The target is a bacterial YbjN domain-containing protein.

Target sequence: MDWITEAKRLFRMEKPEHFTNYRHCEECEEHDQTLIGATLDSIGLEELGNPGWDPICFATNEGKKYYMPALIRLSLETLDNDFYFAQLLFHLEYDGENNDLFLSCSPEQRAFIGSFIEFFVLNHAEALEQNYSDSEALRAYGIWSKTPE

Starting minibinder: VKYRDVLDKFFEHIEEFLKEKLGDNYEEILEAFKERFFGNTSDGYDLEIPAEHAAIKLSNALDYFQRFLAKHGVKLTNKEAKEIKDKIIKELQ

Predicted structure:
């Protein structure tokens, strides 16, 4: 499967005018400006790769969906060093079953993300173990493989 | 709360954890982690942030620290990580 092309199809949307609750605080405003100023095809680890200053943590569900193809791309591009997939897992499993992004996604979007996690579990198990992400991947899969009620 | 104060507490506590786990050999691992953690940016570290942002950022930082330690053969359990997070949050109140 071409994961990036499929992500772009399933998460296709116009770029939002704002990516965070930018009026909430100065941090939200700065993250908003970062995400507004980036593009889907060019955003990289310079913007998203610092766990201490991660705009996606504070993005709205629309903002996260808009950039999902980039998060998929970064996960595939960084298998050997920065391992962005682990950071994506943080966003996917935060709050467990109450993960707001999961609850906001369509069944088709949920199935796609579940399949992407499964792909890493089945095909990149060594990378997951080396990055202490195998348990987190299984937890995220448990969330994103759930049948809608 | 100033984000740099959150980070000062975070590094104080992970240093204590590393001393406990590694004894006198902790400094090399701590320095390597600091280089990795601060590598590309420091622009937002002097901002005031809401308490709820500090909690999320600590969760993210501890998750990252846990993965970093695993690559160096040091185990930080999920229980230990949660205890560190809870202590820091309490101290920042």
């Amino acid at each position: 499967m071409d994961w990036i092309t499929e992500a772009k199809r399933l998460f296709r949307m116009e770029k939002p005018e704002h990516f965070t609750n930018y009026r909430h605080c100065e941090e939200c405003e700065e993250h908003d400006q970062t995400l507004i100023g980036a593009t889907l095809d060019s955003i990289g680890l310079e913007e998203l790769g610092n766990p201490g200053w991660d705009p996606i943590c504070f993005a709205t569900n629309e903002g996260k969906k808009y950039y999902m193809p980039a998060l998929i791309r970064l996960s595939l591009e960084t298998l050997d060093n920065d391992f962005y997939f682990a950071q994506l897992l943080f966003h996917l499993e935060y709050d467990g079953e109450n993960n707001d992004l999961f609850l906001s996604c369509s069944p088709e979007q949920r199935a796609f993300i579940g399949s992407f996690i499964e792909f890493f579990v089945l095909n990149h198990a060594e990378a997951l173990e080396q990055n202490y992400s195998d348990s987190e991947a299984l937890r995220a899969y448990g969330i994103w493989s759930k049948t809608p009620e | 709360v100033k984000y740099r104060d959150v980070l000062d507490k975070f590094f104080e506590h992970i240093e204590e954890f590393l001393k406990e786990k590694l004894g006198d050999n902790y400094e090399e691992i701590l320095e390597a982690f600091k280089e990795r953690f601060f590598g590309n940016t420091s622009d937002g570290y002097d901002l005031e942030i809401p308490a709820e942002h500090a909690a999320i950022k600590l969760s993210n930082a501890l998750d990252y620290f846990q993965r970093f330690l695993a690559k160096h053969g040091v185990k930080l359990t999920n229980k230990e990580a949660k205890e560190i997070k809870d202590k820091i949050i309490k101290e920042l109140q």

Nothing here has been measured: all structures and effects on binding are computed predictions.

## Trial 1: Position 3

With Y3->L in helix 1, the binder is predicted to bind worse. Tyrosine lies against the target's G52 and W53 and hydrogen-bonds to the G52 backbone. Leucine reaches only W53 and has no hydroxyl, which probably explains the cost. The starting design remains the baseline.

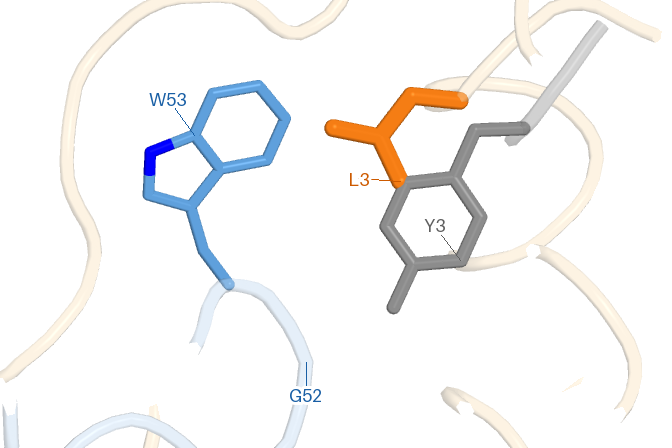
Y3->L beside the target's G52 and W53, with the old side chain gray, the new one orange and target residues blue. Here and below, any dashes link polar atoms that lie close in one sampled model; a bond that most other predictions lack is treated as absent in the text.

## Trial 2: Position 47

The loop replacement L47->V has a negative predicted effect. Leucine rests on the target's E26, E30 and W53, whereas the shorter valine misses E30. The binder's T41 and H53 also lose packing against the target's N50 and E27, respectively, suggesting that the disturbance spreads. Leucine stays.

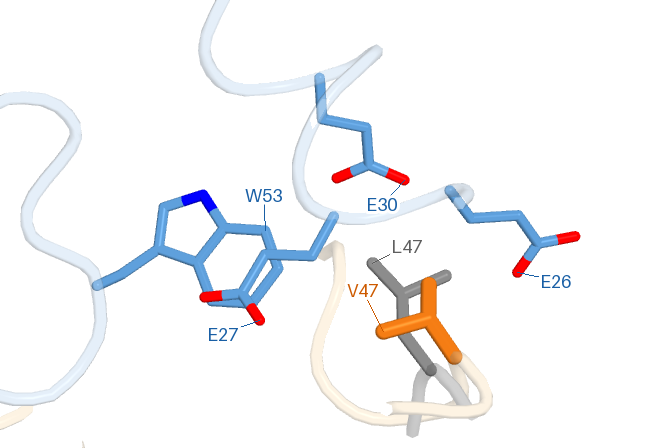
L47->V with the target's E26, E27, E30 and W53.

## Trial 3: Position 66

Computed binding holds about level after Q66->M in helix 3. Both side chains touch the target's Y132, so exchanging an amide for a nonpolar thioether seems to add little. Elsewhere, the binder's T41 leaves the target's N50. The baseline keeps glutamine.

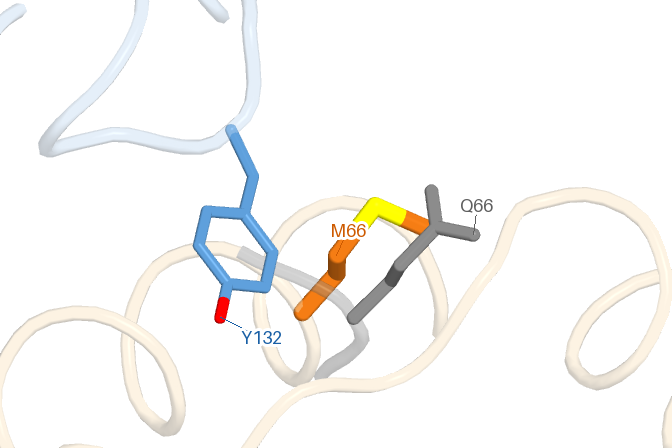
Q66->M next to the target's Y132.

## Trial 4: Position 59

The modelled interface improves with S59->D in helix 3. Serine touches only the target's F90; aspartate retains that contact, extends to the target's Y94 and hydrogen-bonds to it. A carboxylate is a good acceptor for a tyrosine hydroxyl, making this a plausible source of the gain.

The binder's S42 also meets the target's W53, and the backbone of its A70 forms a hydrogen bond to the target's Y132. D59 enters the baseline.

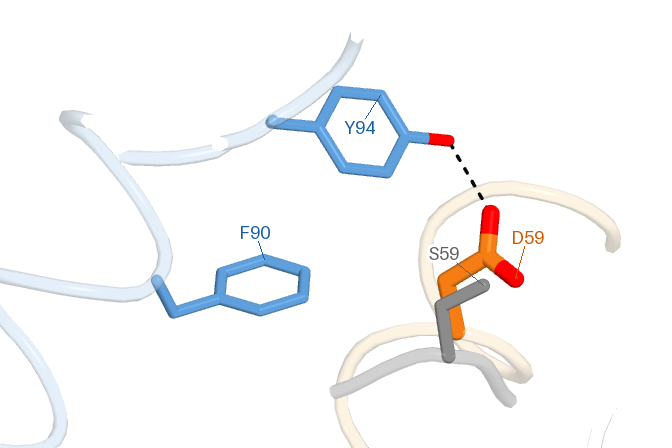
S59->D with the target's F90 and Y94.

## Trial 5: Position 47

On the baseline carrying D59, L47->V is predicted to bind far worse. Here leucine and valine both touch the target's E26 and W53, so the contacts do not explain the drop. Valine is shorter and branches nearer the backbone, which may suit this loop poorly in either background. L47 is retained.

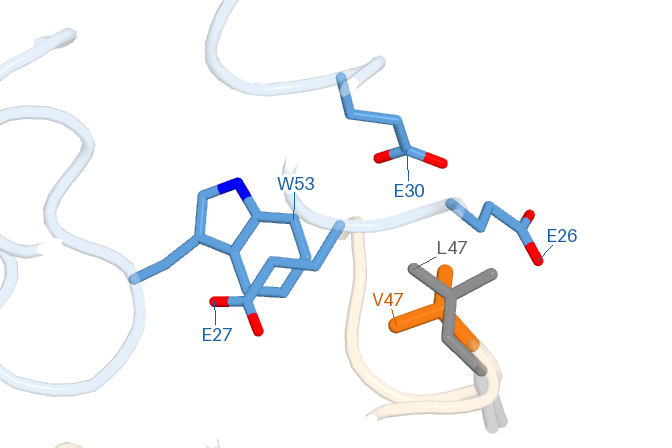
L47->V on the D59 baseline, with the target's E26, E27, E30 and W53.

## Trial 6: Position 49

Computed binding goes down with the loop replacement I49->V. Either residue sits against the target's E27, while the binder's contacts with the target's W53 shift from S42 to D43 and K57. No clear cause emerges, though losing a methyl group may loosen the fit. The baseline is unchanged.

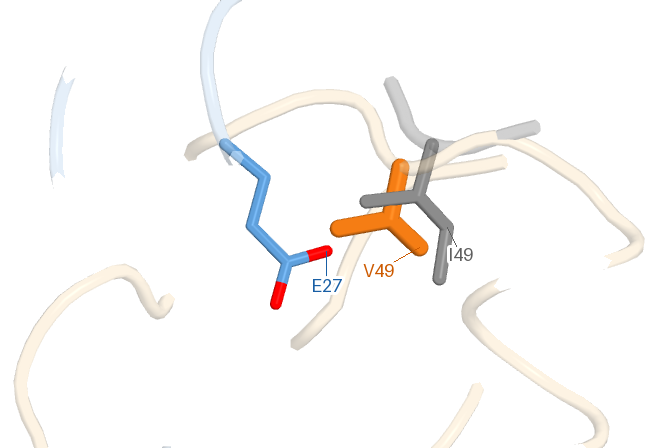
I49->V beside the target's E27.

## Trial 7: Position 39

For G39->K, in the loop after helix 2, the predicted effect is positive. Glycine makes no lasting contact, but lysine forms a salt bridge with the target's D82. The neighbouring binder residue N40 also settles against the target's L45 and G49, and the binder's Y3 regains packing on the target's G52. Charge pairing and a better-seated loop may both contribute. The baseline now carries K39 and D59.

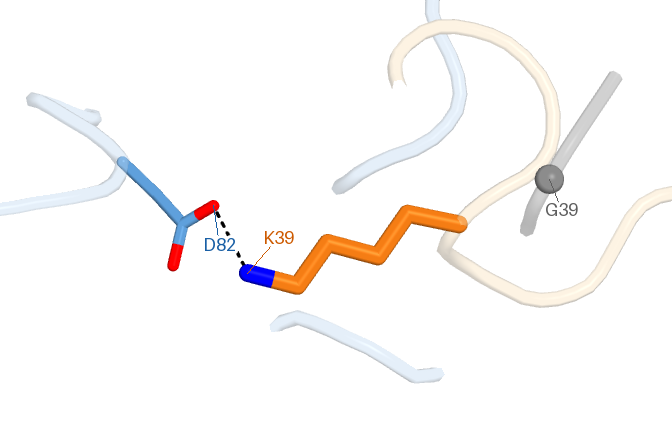
G39->K with the target's D82.

## Trial 8: Position 66

Q66->R leaves predicted binding essentially unchanged. In this baseline glutamine has no persistent partner, whereas arginine hydrogen-bonds to the backbone of the target's Y132 and forms a salt bridge with its E136. New polar bonds need not bring a net gain, perhaps because shedding water and immobilizing a long side chain offset them. Q66 stays.

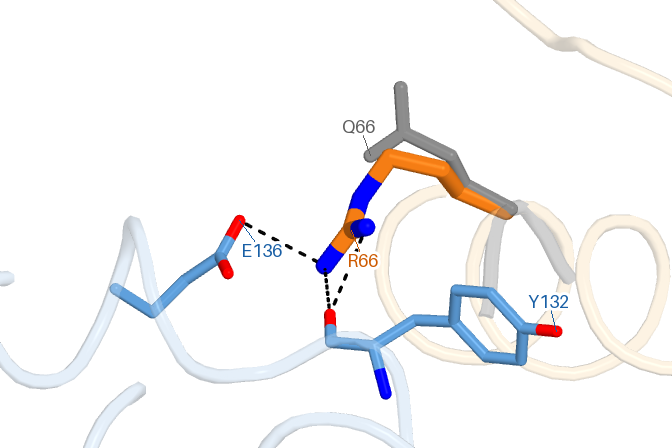
Q66->R with the target's Y132 and E136.

## Trial 9: Position 41

The modelled interface deteriorates with the loop replacement T41->I. Threonine only grazes the target's E46 and N50, and isoleucine grazes N50 and W53. The clearer changes lie elsewhere: the binder's K39 loses its salt bridge to the target's D82, and its N40 and Y3 lose packing on the target's L45 and G52, respectively. Threonine may help shape the loop, and it remains in the baseline.

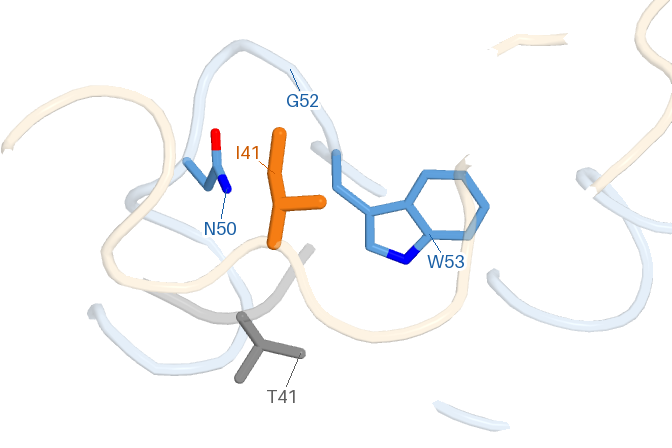
T41->I with the target's N50, G52 and W53, the old binder superimposed on the new pose.

## Trial 10: Position 57

Replacing K57->H in helix 3 makes little difference to computed binding. Lysine forms a salt bridge with the target's E27, hydrogen-bonds to its G52 backbone and touches its F58. Histidine instead hydrogen-bonds to E27 and lies against E27, W53 and F58. Ring packing may compensate for the lost charge pair, although contacts also come and go elsewhere. Lysine is kept.

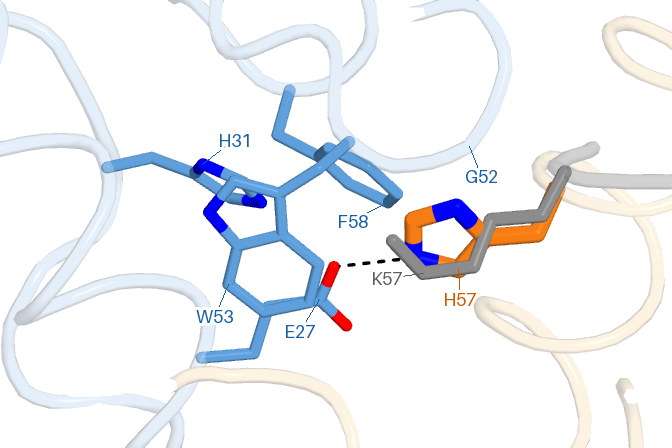
K57->H among the target's E27, H31, G52, W53 and F58.

## Trial 11: Position 64

The predicted effect of Y64->F in helix 3 is neutral. Both rings rest on the target's P51. Proline packs well against aromatic faces, so the hydroxyl appears dispensable here. The baseline retains tyrosine.

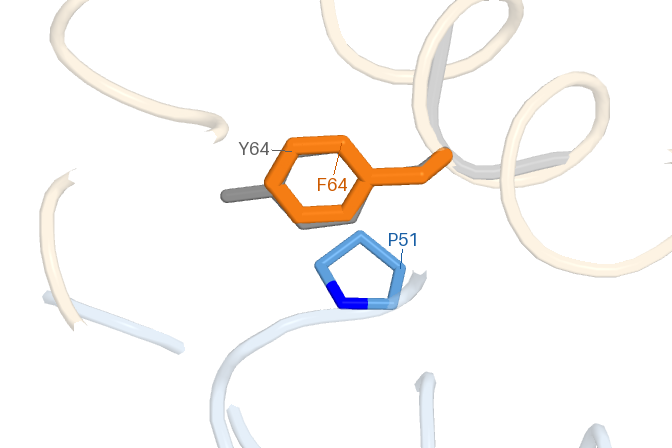
Y64->F against the target's P51.

## Trial 12: Position 37

With F37->Y in helix 2, computed binding goes down sharply. Either ring contacts the target's P51, but the binder's N40 loses its packing on the target's L45 and G49 and its backbone hydrogen bond to N50. The added hydroxyl may be hard to accommodate without displacing the adjacent loop. Phenylalanine stays.

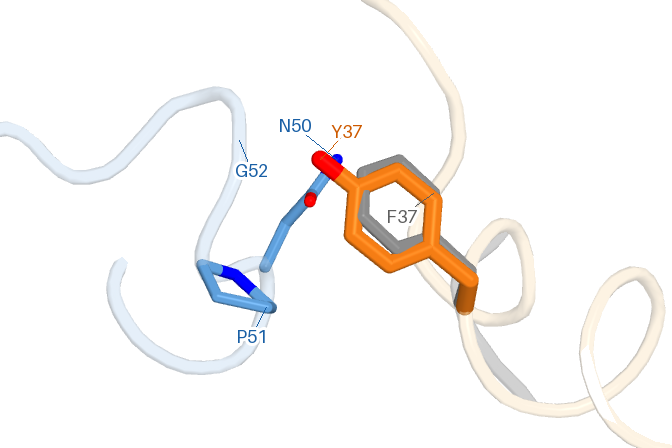
F37->Y near the target's N50, P51 and G52.

## Trial 13: Position 61

A61->K in helix 3 has a strongly negative predicted effect. Alanine just brushes the target's P51, and lysine just brushes its G52. Despite some new contacts elsewhere, the binder's F37 leaves the target's P51, and its N40 leaves the target's L45 and G49. A long, charged side chain probably crowds this space, so even a residue with little direct contact can matter. A61 is kept.

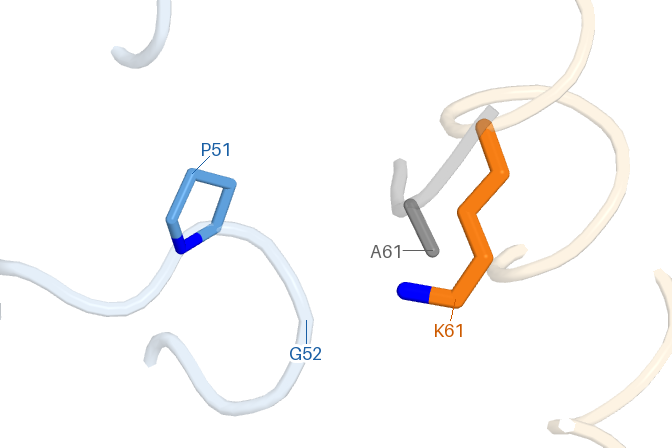
A61->K beside the target's P51 and G52.

## Trial 14: Position 49

The binder is predicted to bind much worse with the loop replacement I49->W. Tryptophan preserves isoleucine's packing on the target's E27 and adds a hydrogen bond to it. However, the binder's Y3 and F37 lose packing on the target's G52 and P51, respectively, and the salt bridge from its K39 to the target's D82 breaks. Taken with valine, this suggests a site that suits isoleucine's size and shape. The baseline stands.

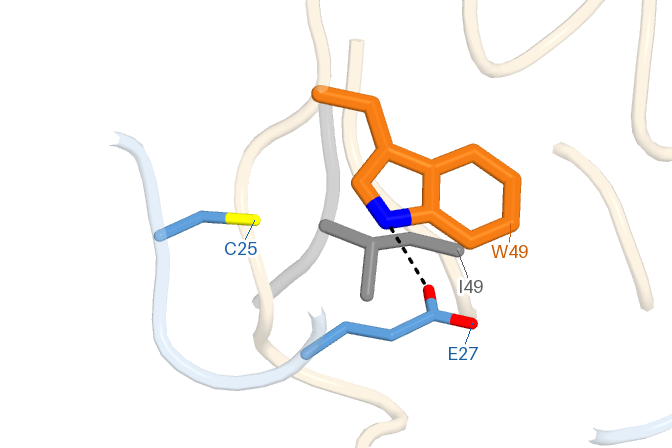
I49->W with the target's C25 and E27.

## Trial 15: Position 67

After R67->V in helix 3, the modelled interface deteriorates. Arginine stretches across the target's A86 and Y132, whereas valine only skims its N131, Y132 and S133. Lost reach is a likely cause, and valine is also less favorable in a helix. Arginine stays.

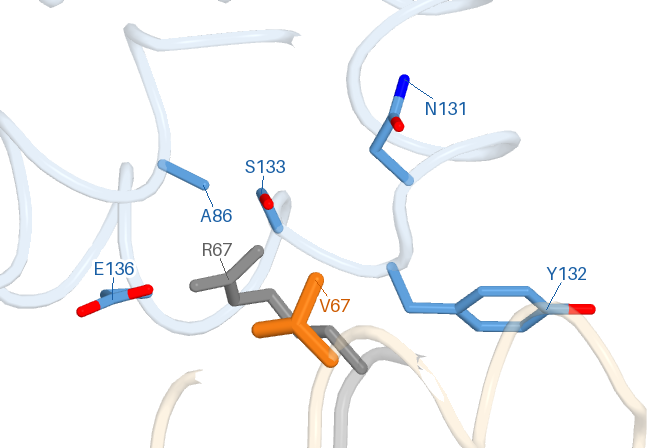
R67->V with the target's A86, N131, Y132, S133 and E136.

## What the predictions favor

The best design combines S59->D and G39->K. It is predicted to bind far better than the start, with a confidently modelled interface.

Final sequence: VKYRDVLDKFFEHIEEFLKEKLGDNYEEILEAFKERFFKNTSDGYDLEIPAEHAAIKLDNALDYFQRFLAKHGVKLTNKEAKEIKDKIIKELQ

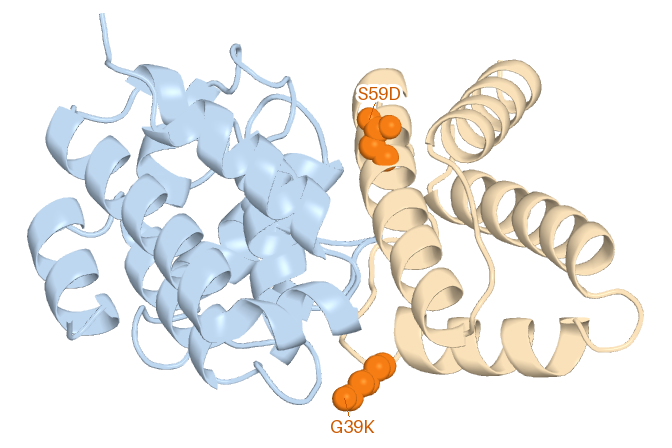
The final complex, with the target pale blue, the binder pale orange and side chains that differ from the start as orange spheres.

Around the target's P51, G52 and W53, the predictions favor aromatic binder residues: tyrosine at 3, phenylalanine at 37 and either at 64, with a small alanine at 61. Beside the target's E26, E27 and E30, they favor leucine at binder position 47, isoleucine at 49 and a hydrogen-bond donor, lysine or histidine, at 57.

The predicted gains come from placing binder D59 by the target's Y94 and binder K39 by its D82. A long side chain at binder position 67 suits the target's A86 and Y132, while position 66 is tolerant. The binder's N40, P50, H53, I56 and N60 also carry the interface, though no replacement tests them.

The predictions argue against shortening binder residues 3, 47, 49 or 67, adding bulk at 37, 49 or 61, and exchanging T41 for isoleucine. An added bond is best judged together with the contacts it displaces.